The target is a metal-sulfur cluster assembly factor from Chitinophagaceae.

Target sequence: MNIDITDPHYSEKMKVLQALYGVKDPELNINIVDLGLVYDIFINEEQKKVRIEMTLSTRSCPLGGIITNHARVAIEDELEGYEAEVELVWEPKWNYDNISAEGRAALGL

Starting minibinder sequence: GEPEKIEIKSKEDLRKVWDKIREIGLEIYRKNPDKFKGKIYLPNSSLREINGKRYYYFALKANFDGKEYIFKSFKSLREFKKKVQ

Predicted complex (target, then binder):
């Protein structure tokens, strides 16, 4: 995921990322940003809505509801007055190359 | 090379790092608005605890005049800024 330095919502997007760094996969104990699960962040300042697009390692991940609910709560705690929506997307498909070098080392990859 | 790791002691430290990356990138953009597209590159970034201390690993992805660059330190980004001024 990339955030343009000229983005008019740069500050809000960085707060979202900071919140998401605190959201861990409960099996791997690695945050979802370093796992490469977060694909995009969309800010609607007029409506006070934030939407993230993220994925899971599989469509049938049993922990998906826990992870997505944690992400929603964390974003709403960081951005006062915003309603957060976590949208699960399956393209592009998640793979191990999405994981940061430190995350791969922690997984023994 | 290995990305520069920056110790993070608070939420404010992380935002200051990102703001500083943006500040340098915007200086390059302002002098080269048709040539420079800078983006914070996050799949290669991590916030990690090592020996009780937390570190952020530096990365900025940019396109300049049609070529893609990945900067892994403030030093390399500042050197690039001087080169393209």
């Amino acid at each position: 995921m990339n955030i343009d330095i000229t983005d008019p919502h740069y500050s809000e997007k960085m707060k979202v990322l900071q919140a998401l760094y605190g959201v861990k996969d409960p099996e791997l104990n690695i945050n979802i940003v370093d796992l490469g699960l977060v694909y995009d962040i969309f800010i609607n300042e007029e409506q006070k809505k934030v939407r993230i697009e993220m994925t899971l390692s599989t469509r049938s991940c049993p922990l998906g509801g826990i992870i997505t609910n944690h992400a929603r709560v964390a974003i709403e705690d960081e951005l006062e007055g915003y309603e957060a929506e976590v949208e699960l997307v399956w393209e592009p498909k998640w793979n191990y190359d999405n994981i940061s070098a430190e995350g791969r080392a922690a997984l023994g990859l | 090379g290995e990305p520069e790791k920056i110790e993070i002691k608070s939420k404010e430290d992380l935002r200051k790092v990102w703001d500083k990356i943006r500040e340098i990138g915007l200086e390059i953009y302002r002098k080269n608005p048709d040539k420079f597209k800078g983006k914070i590159y996050l799949p290669n970034s991590s916030l990690r605890e090592i020996n009780g201390k937390r570190y952020y690993y530096f990365a900025l992805k940019a396109n300049f005049d049609g070529k893609e660059y990945i900067f892994k330190s403030f030093k390399s980004l500042r050197e690039f800024k001087k080169k393209v001024q």

All structures and binding effects described here are predictions drawn from computer-built interfaces, not measurements.

## Trial 1: Arg48→Met

Arg48, on the binder's first strand, lies against target Glu102 and forms a salt bridge with it. Taken on its own, Arg48→Met appears to favor binding in the model, and the variant becomes the parent sequence.

The methionine only grazes target Asp34, Gly103 and Ala106, but its neighbors gain hydrogen bonds: binder Asn44 to the backbone of target Asn98, and binder Ser45, backbone to backbone, with Asp34. A flexible, uncharged side chain may let the strand settle closer, which could be worth more than an exposed ion pair.

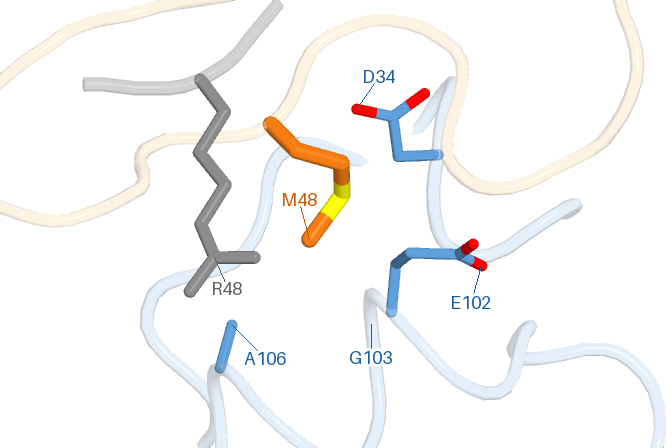
Arg48→Met, with the old side chain in gray, the new one in orange, and target Asp34, Glu102, Gly103 and Ala106 in blue. These views use one predicted model apiece and draw its polar contacts as dashes; the text counts only contacts that most of the models share.

## Trial 2: Arg22→Glu

Arg22, on the binder's first helix, donates a hydrogen bond to the backbone of target Ile5 and rests against Ile5 and Tyr10. The predicted effect of Arg22→Glu is a probable severe impairment.

The variant cannot be placed reliably on the target. Glutamate is shorter and cannot donate to a backbone carbonyl, and its charge is likely unwelcome near target Asp4 and Asp7.

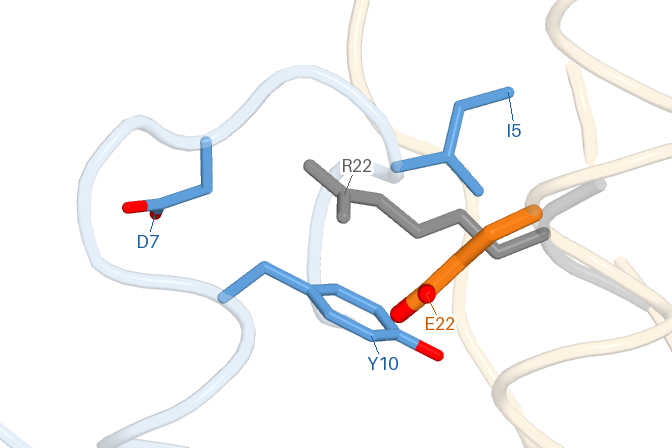
Arg22→Glu, with the variant overlaid on the parent's pose beside target Ile5, Asp7 and Tyr10.

## Trial 3: Arg22→Ile

A nonpolar residue now replaces the same arginine, which meets target Ile5 and Tyr10. Swapping in Arg22→Ile is expected to leave a much weaker binder.

Again no trustworthy binding mode emerges. Since an acidic and a hydrophobic replacement both fare badly, the position probably depends on arginine's long reach and hydrogen-bond donors, and Arg22 stays.

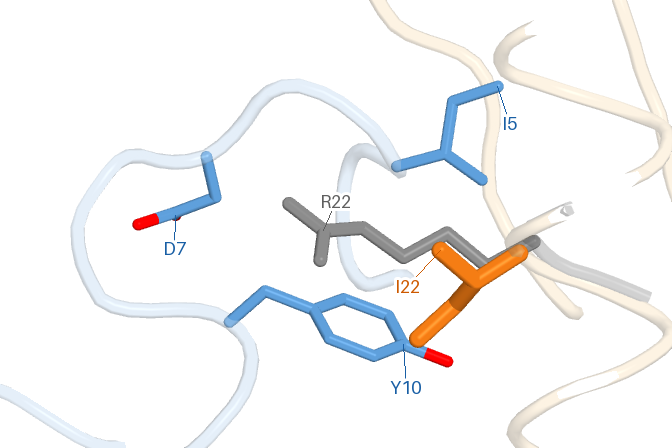
Arg22→Ile, superimposed on the parent's pose with target Ile5, Asp7 and Tyr10.

## Trial 4: Trp18→Ile

Trp18, on the binder's first helix, lies across target Met14, Leu17, Gln18 and Tyr21 and makes a backbone hydrogen bond with Tyr10. The likely reading of Trp18→Ile is a large loss in predicted affinity.

Isoleucine reaches only Tyr10 and Met14. The binder repositions, gaining some contact with the target's N-terminal loop while binder Lys11 loses its packing with Gln18 and Asn44 leaves Asn98. A short, branched side chain presumably cannot cover the helical surface that the indole spans.

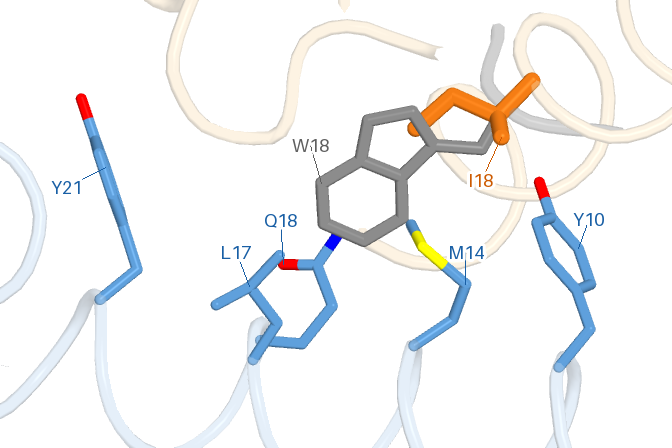
Trp18→Ile among target Tyr10, Met14, Leu17, Gln18 and Tyr21.

## Trial 5: Phe36→Ala

Phe36 sits in the loop after the binder's first helix and only brushes target Ile5. The sequence containing Phe36→Ala is predicted to bind far more loosely.

Alanine makes no lasting contact, and the nearby backbone pairing changes. Binder Gly38 releases Ile5, Ile40 switches from target Ile3 to Ile5, and Lys39 leaves Asn2. The light contact lost hardly explains so large an effect, so the ring may serve mainly to support the binder's own loop.

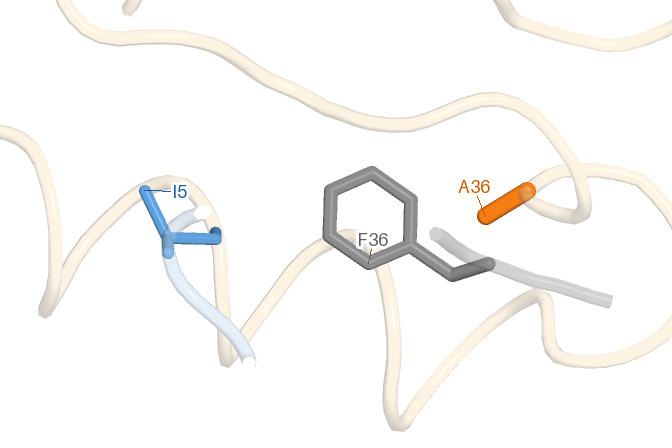
Phe36→Ala beside target Ile5.

## Trial 6: Leu47→Phe

Leu47, on the binder's first strand, leans on target Tyr21 and makes a backbone hydrogen bond with Asp34. The computed consequence of Leu47→Phe is weakened binding.

Phenylalanine still meets Tyr21, but the bond to Asp34 disappears, as do the hydrogen bonds from binder Ser45 to Asp34 and Ser46 to Tyr21. Binder Arg15 also comes near the like charge of target Lys15. The bulkier ring probably holds the strand away from its polar partners.

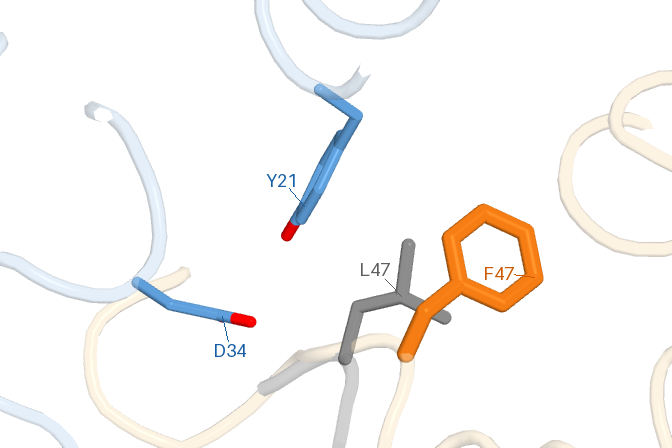
Leu47→Phe with target Tyr21 and Asp34.

## Trial 7: Pro43→Ala

Pro43 lies in the binder's first strand and has no persistent contact with the target. By itself, Pro43→Ala appears to favor binding strongly in the model, and it joins Met48 in the parent sequence.

Alanine touches target Met1 and Asn2 only lightly, but the binder settles differently. Its Ile40 takes over from Gly38 in backbone pairing with Ile5, Arg22 bonds to the backbone of Asp7, and Leu26 meets Thr6. Proline restricts the backbone and lacks an amide hydrogen, so removing it may let the strand lie better along the target's N-terminus. The same Ile40–Ile5 pairing arose with Phe36→Ala, so that bond alone cannot account for the gain.

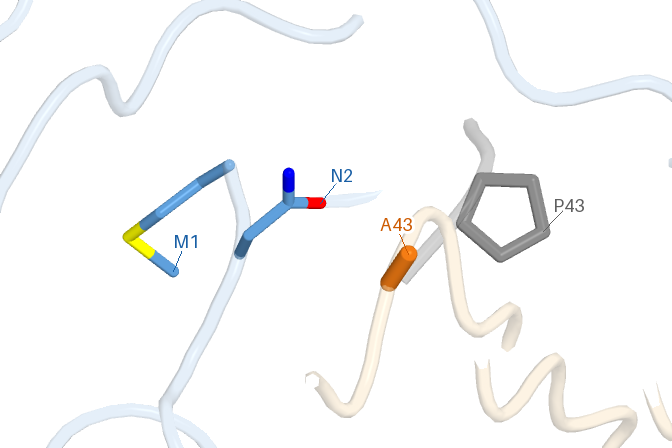
Pro43→Ala near target Met1 and Asn2, with the earlier binder overlaid on the new pose.

## Trial 8: Lys11→Tyr

Lys11, early in the binder's first helix, forms a salt bridge with target Glu78 and has both packing and a backbone hydrogen bond with Gln18. For Lys11→Tyr, the prediction is a probable impairment.

Tyrosine keeps only the packing with Gln18. Some nonpolar contacts appear elsewhere, but binder Ile40 and Leu42 lose their backbone bonds to target Ile5 and Ile3. Without the charge pairing, the helix may sit differently enough to disturb the strand.

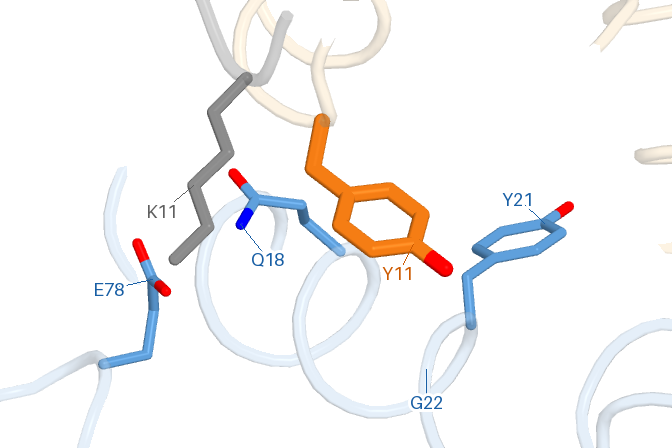
Lys11→Tyr with target Gln18, Tyr21, Gly22 and Glu78.

## Trial 9: Arg15→His

One helical turn along, binder Arg15 also pairs with target Glu78, while hydrogen bonding to Gln18 and lying against Lys15. Swapping in Arg15→His is expected to leave a binder about as good as the parent sequence, which is retained.

Histidine gives up the polar bonds and nestles against target Met14, Lys15 and Gln18. A few hydrogen bonds lapse elsewhere, while binder Met48 gains contact with Ala106. Either the new packing compensates or the lost bonds contribute little.

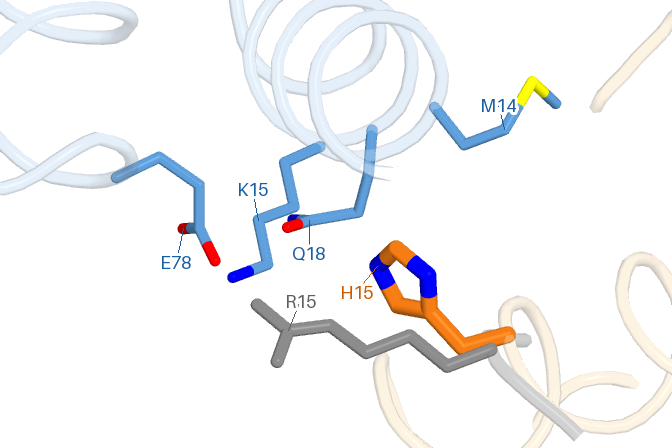
Arg15→His with target Met14, Lys15, Gln18 and Glu78.

## Trial 10: Tyr57→Asn

Tyr57, on the binder's second strand, rests against target Glu102. Tyr57→Asn probably makes no real difference to predicted affinity and is not carried forward.

The smaller asparagine still reaches Glu102, and the other contacts hold. This touch apparently does not need an aromatic ring.

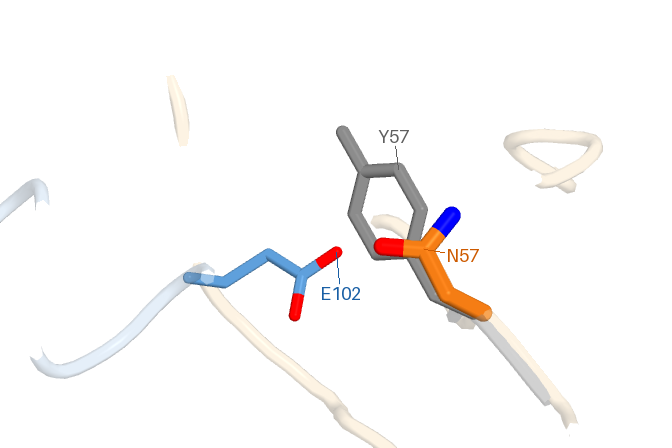
Tyr57→Asn beside target Glu102.

## Trial 11: Tyr29→Arg

Tyr29, near the end of the binder's first helix, touches Thr6 in the target's N-terminal loop. The sequence containing Tyr29→Arg is modelled as binding with roughly unchanged tightness, so the parent sequence stands.

Arginine maintains the contact, probably through its aliphatic stem. Binder Arg22 loses its bond to the Asp7 backbone without evident cost, which suggests that this particular bond is dispensable.

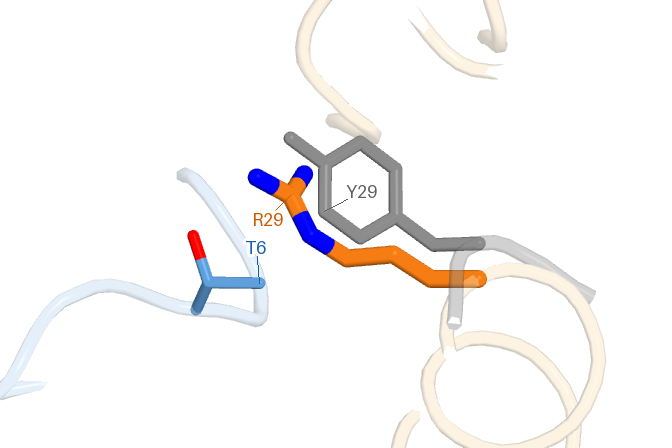
Tyr29→Arg beside target Thr6.

## Trial 12: Ser46→His

Ser46, on the binder's first strand, hydrogen bonds to target Asp34 and sits against Glu102. The predicted consequence of Ser46→His is weakened binding.

Histidine turns instead to target Ser100, touching it and forming a hydrogen bond. Meanwhile binder Met48 loses Ile30 and Tyr57 loses Glu102. A small hydroxyl seems to suit this space, whereas the ring finds a new partner at its neighbors' expense.

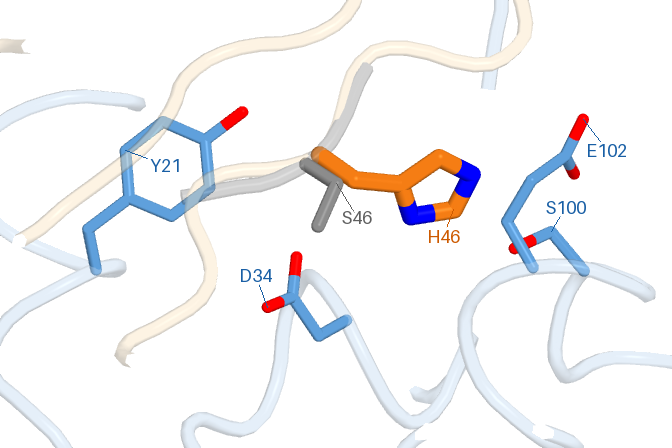
Ser46→His with target Tyr21, Asp34, Ser100 and Glu102.

## Trial 13: Leu47→Thr

In the current parent sequence, Leu47 lies against target Tyr21 and makes backbone hydrogen bonds with Asn31 and Asp34. Taken on its own, Leu47→Thr appears to disfavor binding strongly in the model.

Threonine holds no stable contact. Binder Ser46 loses its bond to Asp34, and Met48 parts from Ile30 and Asp34. Together with the phenylalanine result, this suggests that a medium-sized aliphatic side chain against Tyr21 positions this whole stretch of strand.

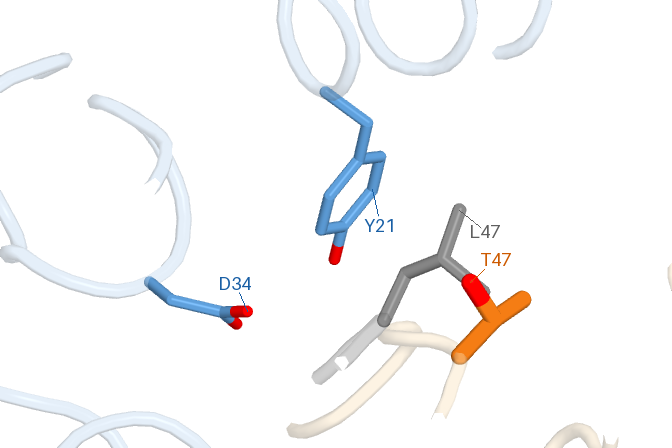
Leu47→Thr with target Tyr21 and Asp34.

## Trial 14: Arg15→Lys

Here lysine replaces binder Arg15, the partner of target Lys15, Gln18 and Glu78. The forecast for Arg15→Lys is a probable wash, and arginine is kept.

Lysine makes no consistent contact with the target, and nothing else compensates. With histidine also tolerated, the bonds at position 15 probably add little, however convincing they look in a structure.

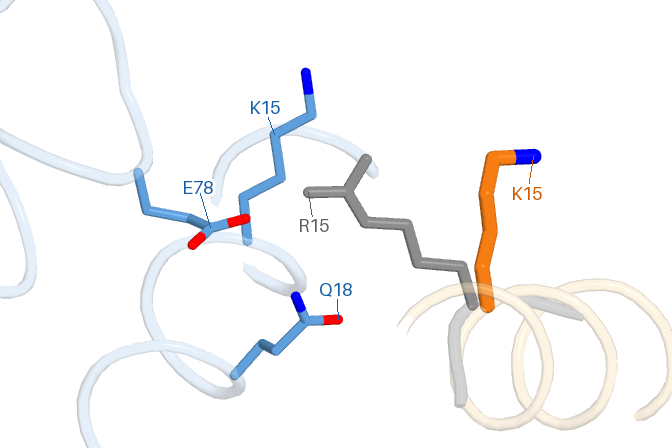
Arg15→Lys with target Lys15, Gln18 and Glu78.

## Trial 15: Ile21→Met

Binder Ile21, on the first helix next to Arg22, makes no sustained contact with the target. Swapping in Ile21→Met is expected to give a stronger binder, and the substitution enters the parent sequence.

Methionine just reaches target Ile5 and Tyr10. Binder Trp18 now packs against Tyr10, and Leu14 and Ser45 engage target Tyr21, although Leu26 leaves Ile5. The longer, unbranched side chain may fill out the hydrophobic patch and help the helix seat, so the benefit is probably largely indirect.

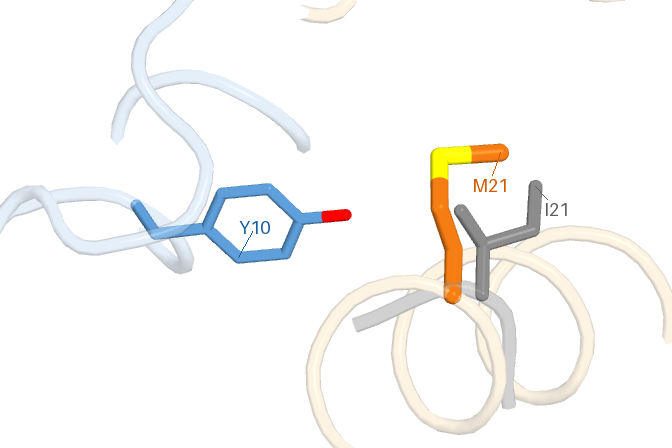
Ile21→Met beside target Tyr10.

## Trial 16: Lys11→Phe

Binder Lys11 still lies against target Gln18 and pairs with Glu78. The reading for Lys11→Phe is a probable loss in predicted affinity.

Like tyrosine, phenylalanine keeps Gln18 but forfeits the salt bridge. Binder Trp18 loses its hold on Tyr10 and Leu14 leaves Tyr21, while Arg22 and Leu26 gain contact with Ile5. Both aromatics point to a preference for lysine, although they do not separate the role of its charge from that of its slender shape.

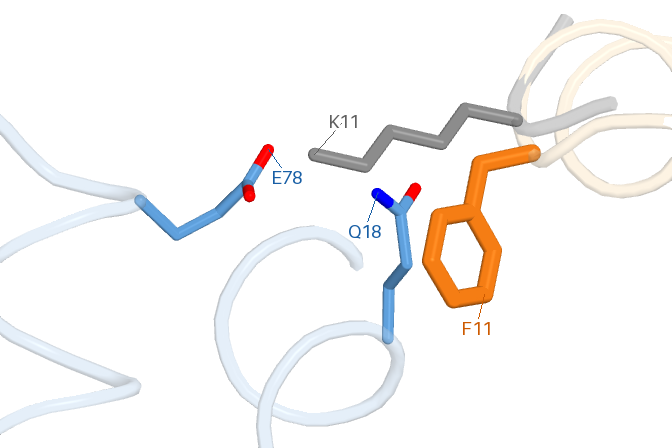
Lys11→Phe with target Gln18 and Glu78.

## Trial 17: Ala43→Glu

Ala43, on the binder's first strand, is in light contact with target Met1 and Asn2. The sequence containing Ala43→Glu is predicted to bind much more loosely.

Glutamate merely skims Asn2, and the binder moves on the target. Its Lys11 and Arg15 lose interactions with Gln18, and Trp18 loses packing with Tyr10, despite new contacts at Ile5 and Glu102. A long, charged side chain may be hard to accommodate beside the target's N-terminus.

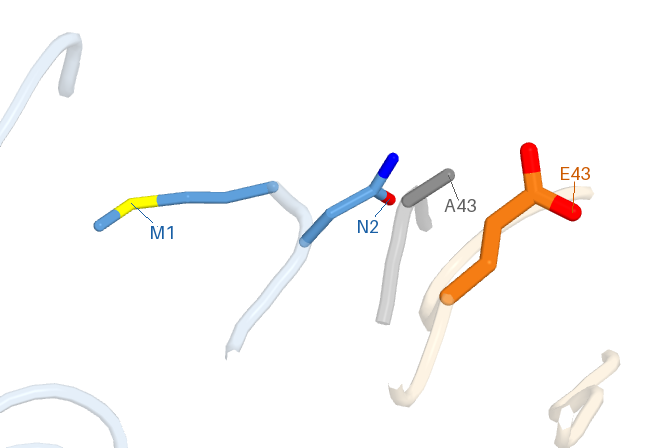
Ala43→Glu near target Met1 and Asn2.

## Trial 18: Ala43→Lys

The opposite charge now replaces binder Ala43, next to target Met1 and Asn2. The computed consequence of Ala43→Lys is greatly weakened binding.

Lysine makes firmer contact with Asn2, but binder Trp18 again loses packing with Tyr10, and Leu14 and Ser45 lose their new contacts with Tyr21. Since both charges fare badly, the likely problem is bulk, or the cost of confining a charge of either sign.

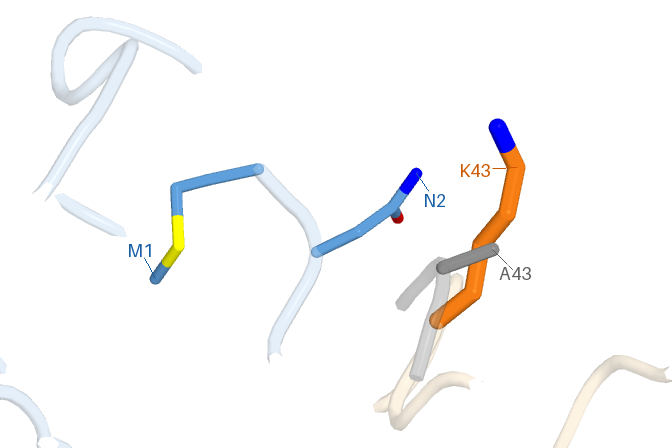
Ala43→Lys near target Met1 and Asn2.

## Trial 19: Trp18→Phe

Binder Trp18 now spans target Tyr10, Met14, Leu17, Gln18 and Tyr21, with a backbone hydrogen bond to Tyr10. Considered alone, Trp18→Phe appears to disfavor binding in the model.

Phenylalanine preserves the Tyr10, Met14 and Leu17 contacts but falls short of Gln18 and Tyr21, and binder Ser45 loses its backbone bond with Tyr21. The penalty is milder than isoleucine's on an earlier parent sequence, consistent with a site that rewards broad aromatic coverage.

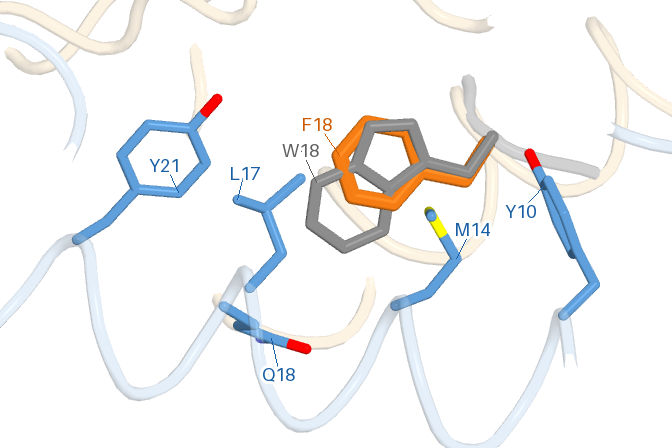
Trp18→Phe among target Tyr10, Met14, Leu17, Gln18 and Tyr21.

## What the predictions favor

The best design carries Ile21→Met + Pro43→Ala + Arg48→Met. It is predicted to bind far better than the starting sequence, with a confidently modelled interface.

Final sequence: GEPEKIEIKSKEDLRKVWDKMREIGLEIYRKNPDKFKGKIYLANSSLMEINGKRYYYFALKANFDGKEYIFKSFKSLREFKKKVQ

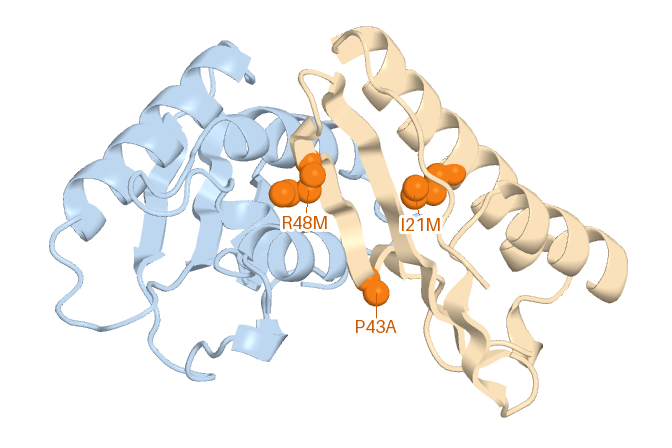
The final complex, with the target in pale blue, the binder in pale orange, and the side chains that differ from the start as orange spheres.

On the binder's first helix, the predictions favor a large aromatic at position 18, with tryptophan covering the target from Tyr10 to Tyr21. They also favor arginine at 22 to donate hydrogen bonds to the N-terminal loop's backbone, methionine at 21 near Ile5 and Tyr10, and lysine at 11 facing Glu78. Phe36, in the following loop, is best retained despite its slight direct contact.

The binder's Ile40 and Leu42 pair with the backbone of target Ile5 and Ile3, and the strand continues toward Tyr21 and Asp34. Here the models prefer a small residue at 43, a small hydroxyl at 46, leucine at 47, and methionine over arginine at 48, where it ultimately rests among target Ile30, Asp34, Glu102 and Gly103. Positions 15, 29 and 57 tolerate the replacements tried.

The predictions argue against shrinking Trp18 or Phe36, giving up Arg22, placing aromatics at 11, 46 or 47 or threonine at 47, and putting proline or a long charged residue at 43. Overall, they favor modest, uncharged side chains that appear to let the helix and strand seat together around the main anchors.